Student: How can a nanobody grip a mostly helical surface where small alanines and greasy side chains lie among charged ones? The target is a heavy-metal-associated domain-containing protein from Sphingomonadaceae, possibly just one domain of it.

Target sequence: MMSRSIEGSTQSEETLSTMENGMETLDANMLLFSVKGMTCGSCAAHIERAVREVPGVVDVSVDRPTNQVRIKTSSDTGQADIFVRAIALAGYVAKRVAP

Starting nanobody: QVQLQESGGGLVQAGGSLRLSCAASGGTDSIFAMAWFRQAPGKAREFAAGINIVLGRTDYEDSVKGRFTISRDNAKNTMYLQMNSLKPEDTAVYYCAADDNPTPHIDEEPVKYHYWGKGTQVTVSS

Modelled complex:
């Protein structure tokens, strides 16, 4: 008796491949912020935790040398202001970097 | 200046449902949390449900858990309270409140909320 999970696993991988092939190449769902006040070793972790709790966040990368936060979101991007407020909850001031 | 306008109150029989709405306008990009408070006749205003609109966290008073659902439509700047399985004890004026202080928490104390609506009456008959 064959497992039904084989079909589910195949569908999940095809979905991931489809996003990787087409939608990820344009990075339309990427937001970049400049953050003030990242002066400590734990600052990056605090910001990352707050941002990851926002619904729709796929990935967060904090670059401490440049004081920048890169946020990848699901297809529902458009509200950069939410991330400014999320970073404010962590205690830091952020501004969106214009493309 | 943030302004809050409630709607959706009314008279309903026990076991019924109502959906309250709270439309926010003015300075809404400064709001971090919103909540519903209720005040029964002769009683103090008490917390019913709250939402942190940035993080999506929700909290409920114990007596409404499983019956009430709070949500927000960010595009419309509107918070909702879906009230199911209503009981006569739910009869109260329901107030929308908003907090503009950065906080990851949902405060249950009315003093923590800076903006208030005028309230909407909910009456649940036996």
């Amino acid at each position: 008796m064959m497992s039904r999970s084989i079909e589910g696993s195949t569908q999940s991988e095809e979905t991931l491949s489809t996003m990787e092939n087409g939608m990820e190449t344009l990075d339309a769902n990427m937001l970049l912020f400049s953050v003030k006040g990242m002066t400590c070793g734990s600052c990056a972790a605090h910001i990352e935790r707050a941002v990851r709790e926002v619904p729709g966040v796929v990935d967060v990368s904090v670059d401490r040398p440049t004081n920048q936060v890169r946020i990848k979101t699901s297809s529902d991007t458009g509200q950069a202001d939410i991330f400014v407020r999320a970073i404010a909850l962590a205690g830091y001031v952020a501004k969106r970097v214009a493309p | 200046q943030v302004q809050l306008q409630e709607s959706g109150g009314g008279l309903v029989q026990a076991g019924g449902s109502l959906r309250l709405s709270c439309a926010a306008s003015g300075g809404t990009d400064s709001i971090f949390a919103m909540a519903w408070f209720r005040q029964a006749p002769g009683k103090a205003r008490e917390f019913a449900a709250g939402i942190n609109i940035v993080l999506g966290r929700t909290d409920y008073e114990d007596s409404v858990k499983g019956r009430f659902t709070i949500s927000r439509d960010n595009a419309k700047n509107t918070m909702y309270l879906q009230m199911n399985s209503l009981k006569p004890e739910d009869t109260a004026v329901y107030y929308c409140a908003a907090d503009d202080n950065p906080t990851p928490h949902i405060d249950e104390e009315p003093v923590k909320y800076h903006y208030w609506g005028k309230g909407t009456q909910v009456t649940v008959s036996s």

Tutor: It has to cover the nonpolar patch while accommodating the charges around it. On the target, Ile82, Ala86, Ala88 and Leu89 lie alongside Glu53, Asp81 and Arg85. Numbering runs sequentially along each chain, without an antibody scheme. Every structure and outcome here is a computed prediction, with no laboratory measurement behind it.

Student: The starting nanobody is our parent sequence. Its Pro102, in the CDR3 loop, only grazes target Leu89. What does Pro102Ile do?

Tutor: It is computed to be favorable, and Ile102 joins the parent sequence. Isoleucine packs against target Ala88 and Leu89, probably because its branched hydrocarbon reaches surface that the compact proline ring leaves uncovered.

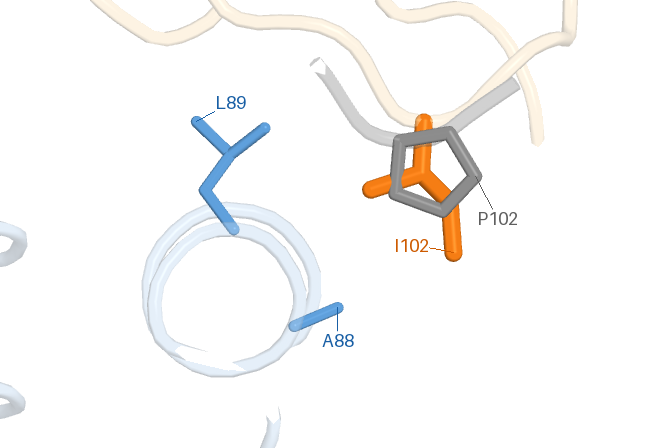
Pro102Ile beside target Ala88 and Leu89, with the old side chain gray, the new one orange and target residues blue. Throughout, dashed lines are the polar contacts of just the one model drawn; only those that persist from model to model count as bonds in the text.

Student: Arg57 in CDR2 forms a salt bridge with target Glu53. What about Arg57Tyr?

Tutor: That is computed to be strongly unfavorable, with no reliable pose, so arginine stays. Tyrosine can donate a hydrogen bond but lacks the positive charge, which suggests that the ion pair matters.

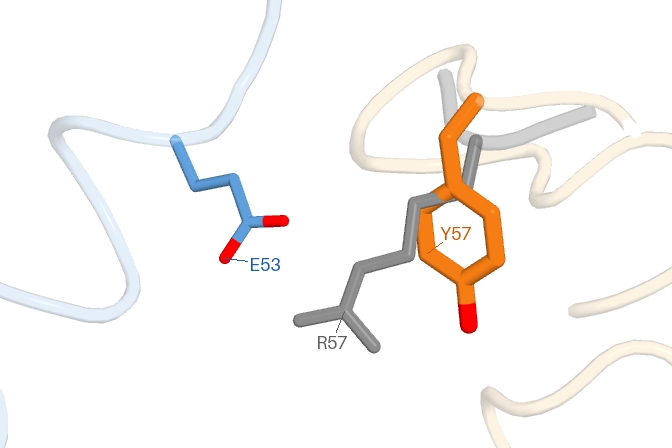
Arg57Tyr near target Glu53, overlaid on the parent pose.

Student: Leu55, also in CDR2, rests against target Glu53 and Leu89. How does Leu55Gly fare?

Tutor: The design is computed to be very unfavorable and is set aside. Its placement becomes uncertain. Glycine presumably leaves a gap where leucine covers nonpolar surface, and may loosen the loop too.

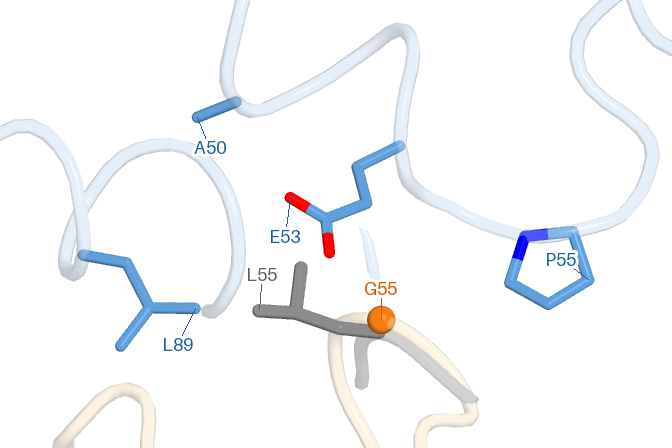
Leu55Gly near target Glu53 and Leu89, overlaid on the parent pose.

Student: Ile31 in CDR1 has a backbone hydrogen bond to target Arg85, and Thr103 in CDR3 brushes target Leu89. What if Ile31Ala comes with Thr103His?

Tutor: Together they are computed to be strongly unfavorable, leaving no dependable pose, and neither is kept. Alanine retains the backbone groups, so the old contacts offer no clear explanation, and either replacement could be responsible.

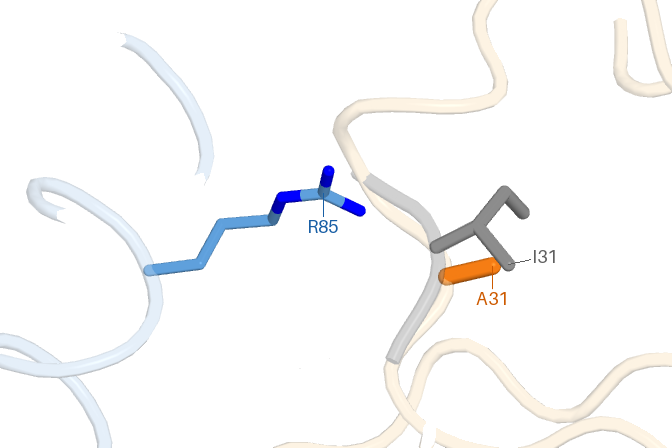
Ile31Ala beside target Arg85.

Student: Pro104 in CDR3 makes only faint contact with target Leu89. And Pro104Val?

Tutor: It is computed to be unfavorable, so proline remains. Yet valine packs against target Leu89, and the nanobody's framework residue Asn74 gains contact with target Gln79. These added contacts do not explain the decline.

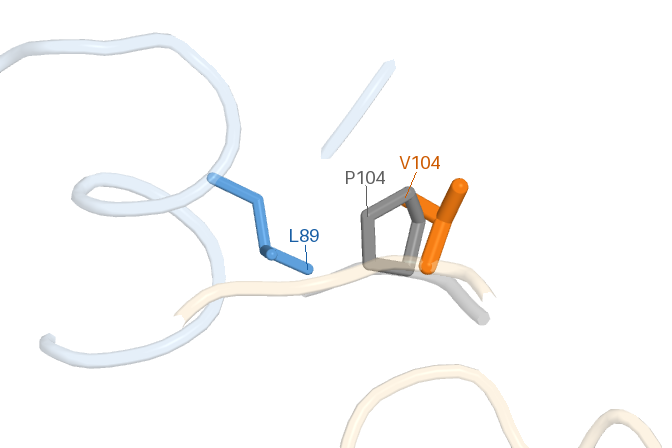
Pro104Val beside target Leu89.

Student: The nanobody's Val54 in CDR2 sits against target Arg85, Ala86 and Leu89, while its Leu55 meets target Glu53 and Leu89. What happens with Val54Gly and Leu55Val?

Tutor: This pair is computed to be highly unfavorable and is dropped. No convincing complex emerges. Shrinking two neighboring side chains plausibly hollows out the nonpolar contact, though their shares cannot be separated.

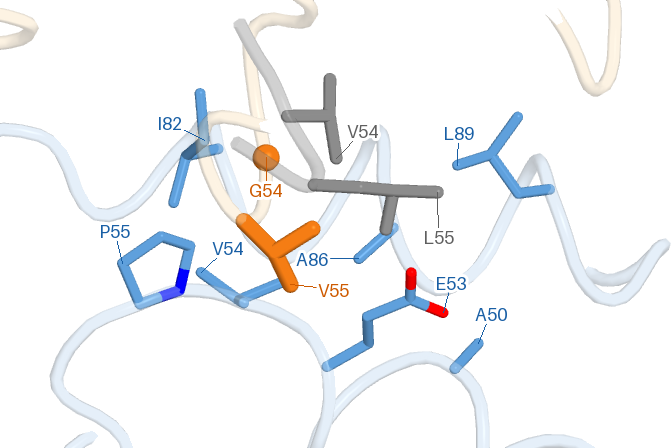
Val54Gly and Leu55Val near target Glu53, Ala86 and Leu89, overlaid on the parent pose.

Student: Thr28 in CDR1 has a backbone hydrogen bond to target Arg85. Suppose Thr28Tyr accompanies Leu55Ile, at the leucine touching target Glu53 and Leu89?

Tutor: The combination is computed to be strongly unfavorable, without a trustworthy pose, and the parent sequence stands. Isoleucine branches closer to the backbone than leucine and may fit poorly, but the bulky tyrosine could equally be the cause.

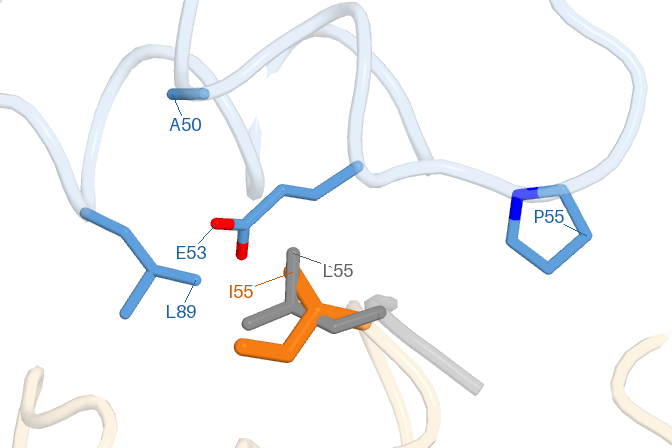
Leu55Ile near target Glu53 and Leu89.

Student: Returning to Pro104 and its light touch on target Leu89, what does Pro104Tyr give?

Tutor: A design computed to be very unfavorable, which is discarded. The nanobody has no well-defined placement. A broad, rigid aromatic ring may be hard to accommodate here.

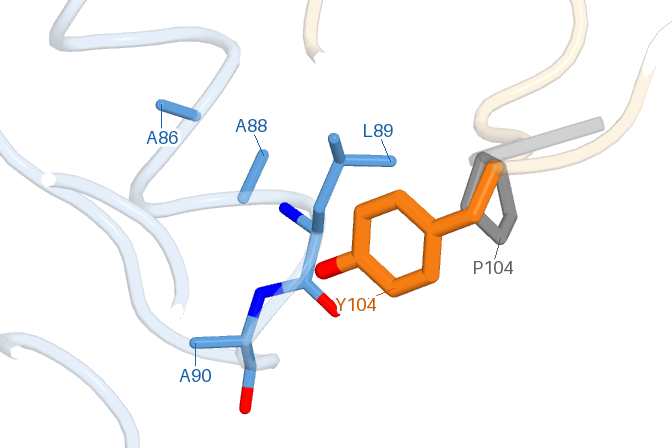
Pro104Tyr near target Ala88 and Leu89, overlaid on the parent pose.

Student: The nanobody's Ile53, in CDR2, just skims target Ile82 and Arg85. How about Ile53Asp?

Tutor: It is computed to be strongly unfavorable, and isoleucine stays. No credible pose appears, despite the prospect of pairing with target Arg85. Stripping water from a carboxylate beside target Ile82 may be costly, or isoleucine may support its own loop.

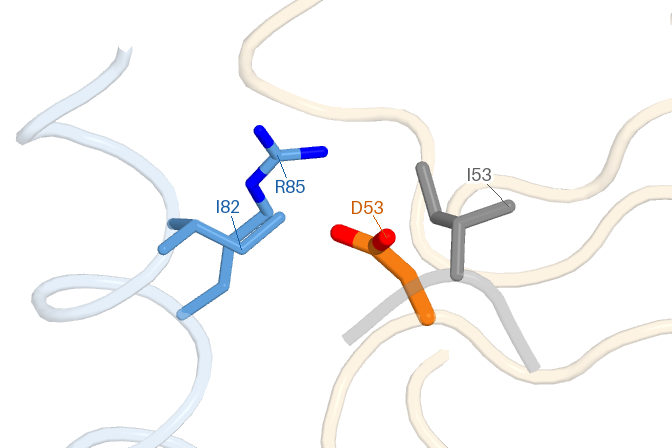
Ile53Asp near target Ile82 and Arg85, overlaid on the parent pose.

Student: Ile102 packs against target Ala88 and Leu89. What follows from Ile102Ala?

Tutor: That replacement is computed to be unfavorable, so Ile102 is retained. Alanine only grazes target Leu89, much as proline does. All three residues fit the idea that this position benefits from nonpolar reach.

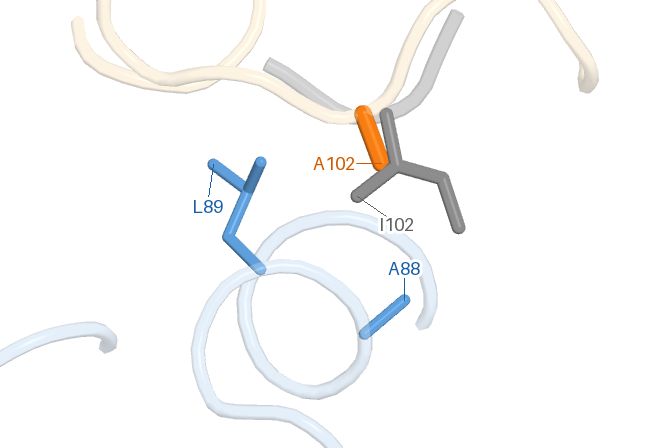
Ile102Ala beside target Ala88 and Leu89.

Student: Gly56 in CDR2 lightly touches target Pro55, and Thr103 does the same to target Leu89. What about Gly56Ser with Thr103Trp?

Tutor: Jointly they are computed to be highly unfavorable, with the pose unresolved, and both are left behind. Serine could restrict a turn that needs glycine, or tryptophan could crowd the interface. This design cannot distinguish the two.

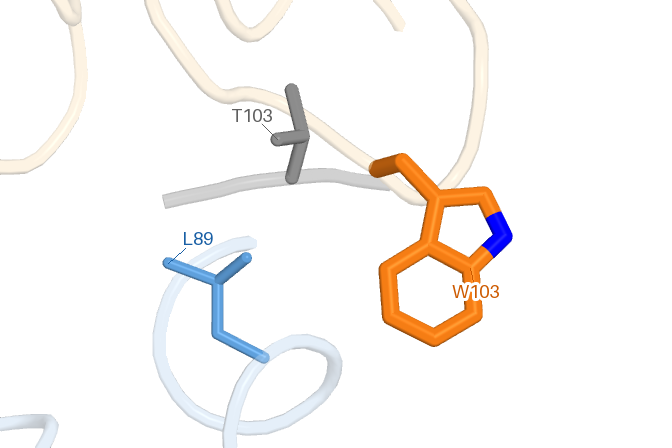
Thr103Trp near target Leu89, overlaid on the parent pose.

Student: Asn52 in CDR2 has no consistent contact with the target. What does Asn52His do?

Tutor: It is computed to be favorable, and His52 enters the parent sequence alongside Ile102. Histidine just reaches target Leu89. So light a contact hardly explains the gain, although the ring might help organize the neighboring loops.

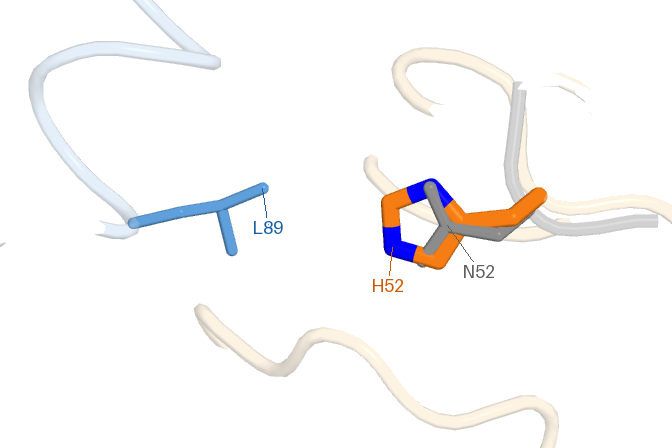
Asn52His beside target Leu89.

Student: Asp29 in CDR1 has a backbone hydrogen bond to target Arg85, and the nanobody's Val54 packs against target Arg85, Ala86 and Leu89. How do Asp29Tyr and Val54Trp fare together?

Tutor: They are computed to be strongly unfavorable and are not carried forward. The docking becomes unreliable. Tryptophan may be too large for valine's place against the helix, but the tyrosine's effect is mixed in.

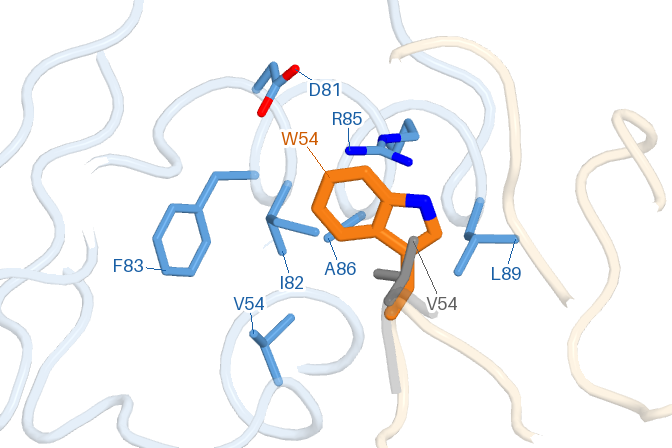
Val54Trp near target Arg85, Ala86 and Leu89, overlaid on the parent pose.

Student: With His52 present, Pro104 still grazes target Leu89. What does Pro104Val do in this background?

Tutor: Here it is computed to be about neutral, and the parent sequence keeps proline. Valine also only brushes target Leu89, while the nanobody's Asp29 comes near the like-charged target Asp81. The effect may depend on background, but valine helps in neither.

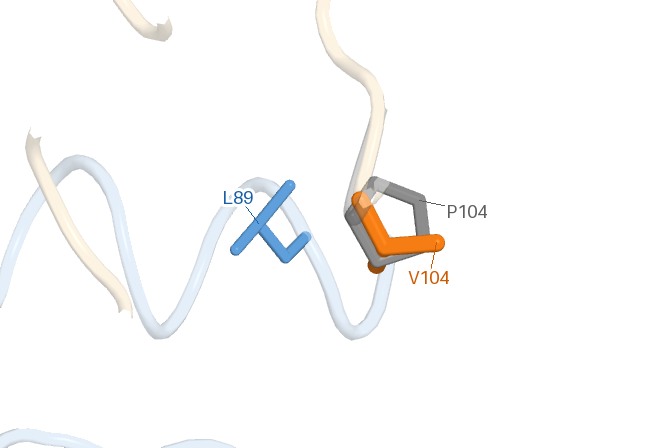
Pro104Val next to target Leu89.

Student: The nanobody's Ile53 skims target Ile82 and Arg85, and its Leu55 lies against target Glu53 and Leu89. What if they trade identities, through Ile53Leu and Leu55Ile?

Tutor: The exchange is computed to be very unfavorable, yielding no reliable pose, and is not adopted. Size and greasiness are preserved, so branching shape probably matters at one or both positions.

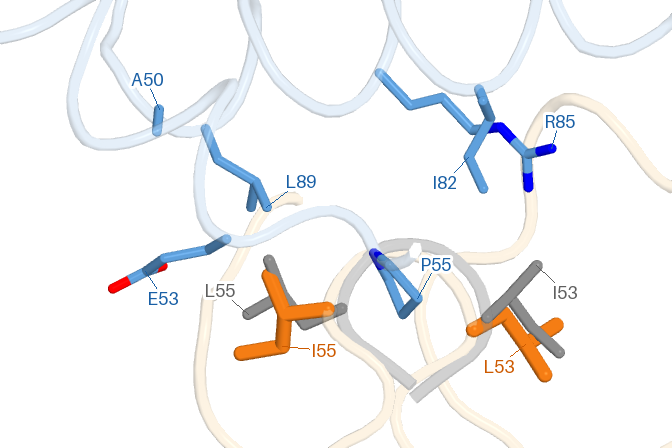
Ile53Leu and Leu55Ile near target Glu53, Ile82, Arg85 and Leu89.

Student: Phe32 in CDR1 packs against target Arg85 and Leu89. And Phe32Gly?

Tutor: Removing the ring is computed to be strongly unfavorable, so phenylalanine stays. The complex loses any clear arrangement. An aromatic ring suits both leucine and the long arginine side chain, and glycine likely forfeits that packing while making the loop more flexible.

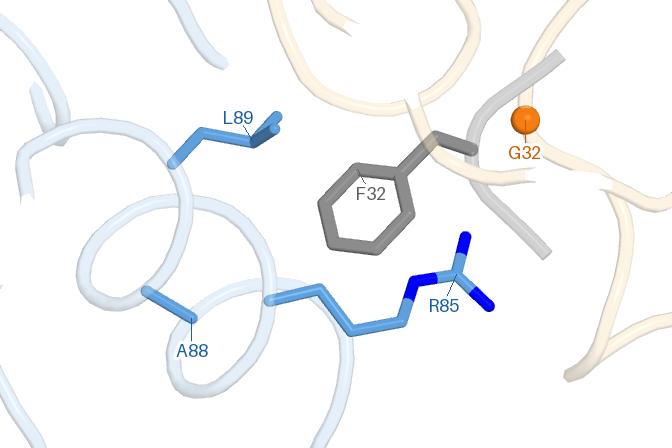
Phe32Gly beside target Arg85, Ala88 and Leu89.

Student: Pro104 brushes target Leu89, while Glu108, also in CDR3, has no lasting target contact. What about Pro104Arg with Glu108Arg?

Tutor: The pair is computed to be favorable, and both join the parent sequence. Arg104 forms a salt bridge with target Glu53 and packs against target Leu89, while Arg108 makes no steady contact. Unlike valine or tyrosine, arginine offers a flexible hydrocarbon stem with a charged tip, which plausibly suits these two neighbors. Still, neither replacement appears alone, and the charge reversal at 108 could contribute.

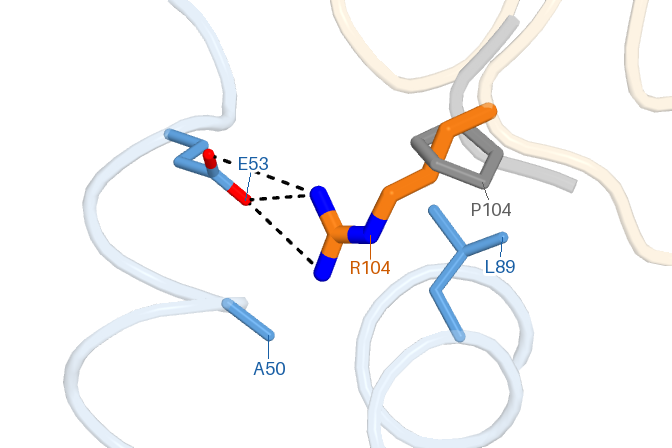
Pro104Arg near target Ala50, Glu53 and Leu89.

Student: Which design comes out best overall?

Tutor: This last one, carrying Asn52His, Pro102Ile, Pro104Arg and Glu108Arg. It is computed to be far more favorable than the start, though its predicted interface is only moderately confident and real binding is unknown.

Final nanobody: QVQLQESGGGLVQAGGSLRLSCAASGGTDSIFAMAWFRQAPGKAREFAAGIHIVLGRTDYEDSVKGRFTISRDNAKNTMYLQMNSLKPEDTAVYYCAADDNITRHIDREPVKYHYWGKGTQVTVSS

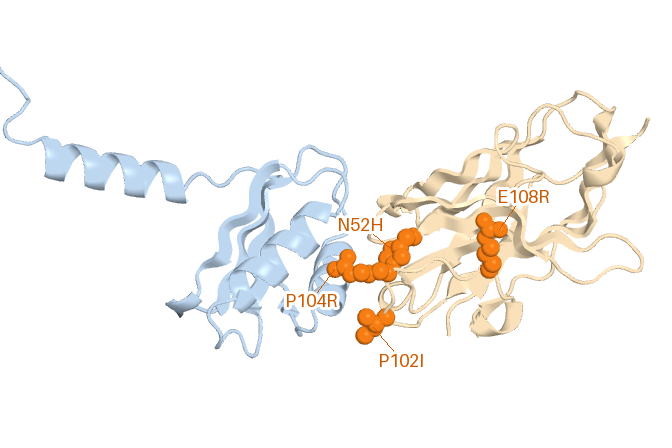
The whole final complex, with the target pale blue, the nanobody pale orange and side chains that differ from the start as orange spheres.

Student: So what does this target want from a binder?

Tutor: The predictions favor a nonpolar cluster around target Leu89: an aromatic ring at nanobody position 32, valine at 54, leucine at 55 and isoleucine's reach at 102, with histidine nearby at 52. They favor positive charge facing target Glu53, from Arg57 and probably Arg104, the latter supported only together with Arg108. Nanobody Thr28, Asp29 and Ile31 make backbone hydrogen bonds with target Arg85, and framework Asn74 and Asn77 hydrogen-bond to target Gln79.

The predictions argue against shrinking nanobody residues 32, 55 or 102, losing the charge at 57, and placing aspartate at 53 or tyrosine at 104. Resizing Val54, enlarging Thr103 and altering the branching in CDR2 also look risky, though that evidence comes only from paired replacements.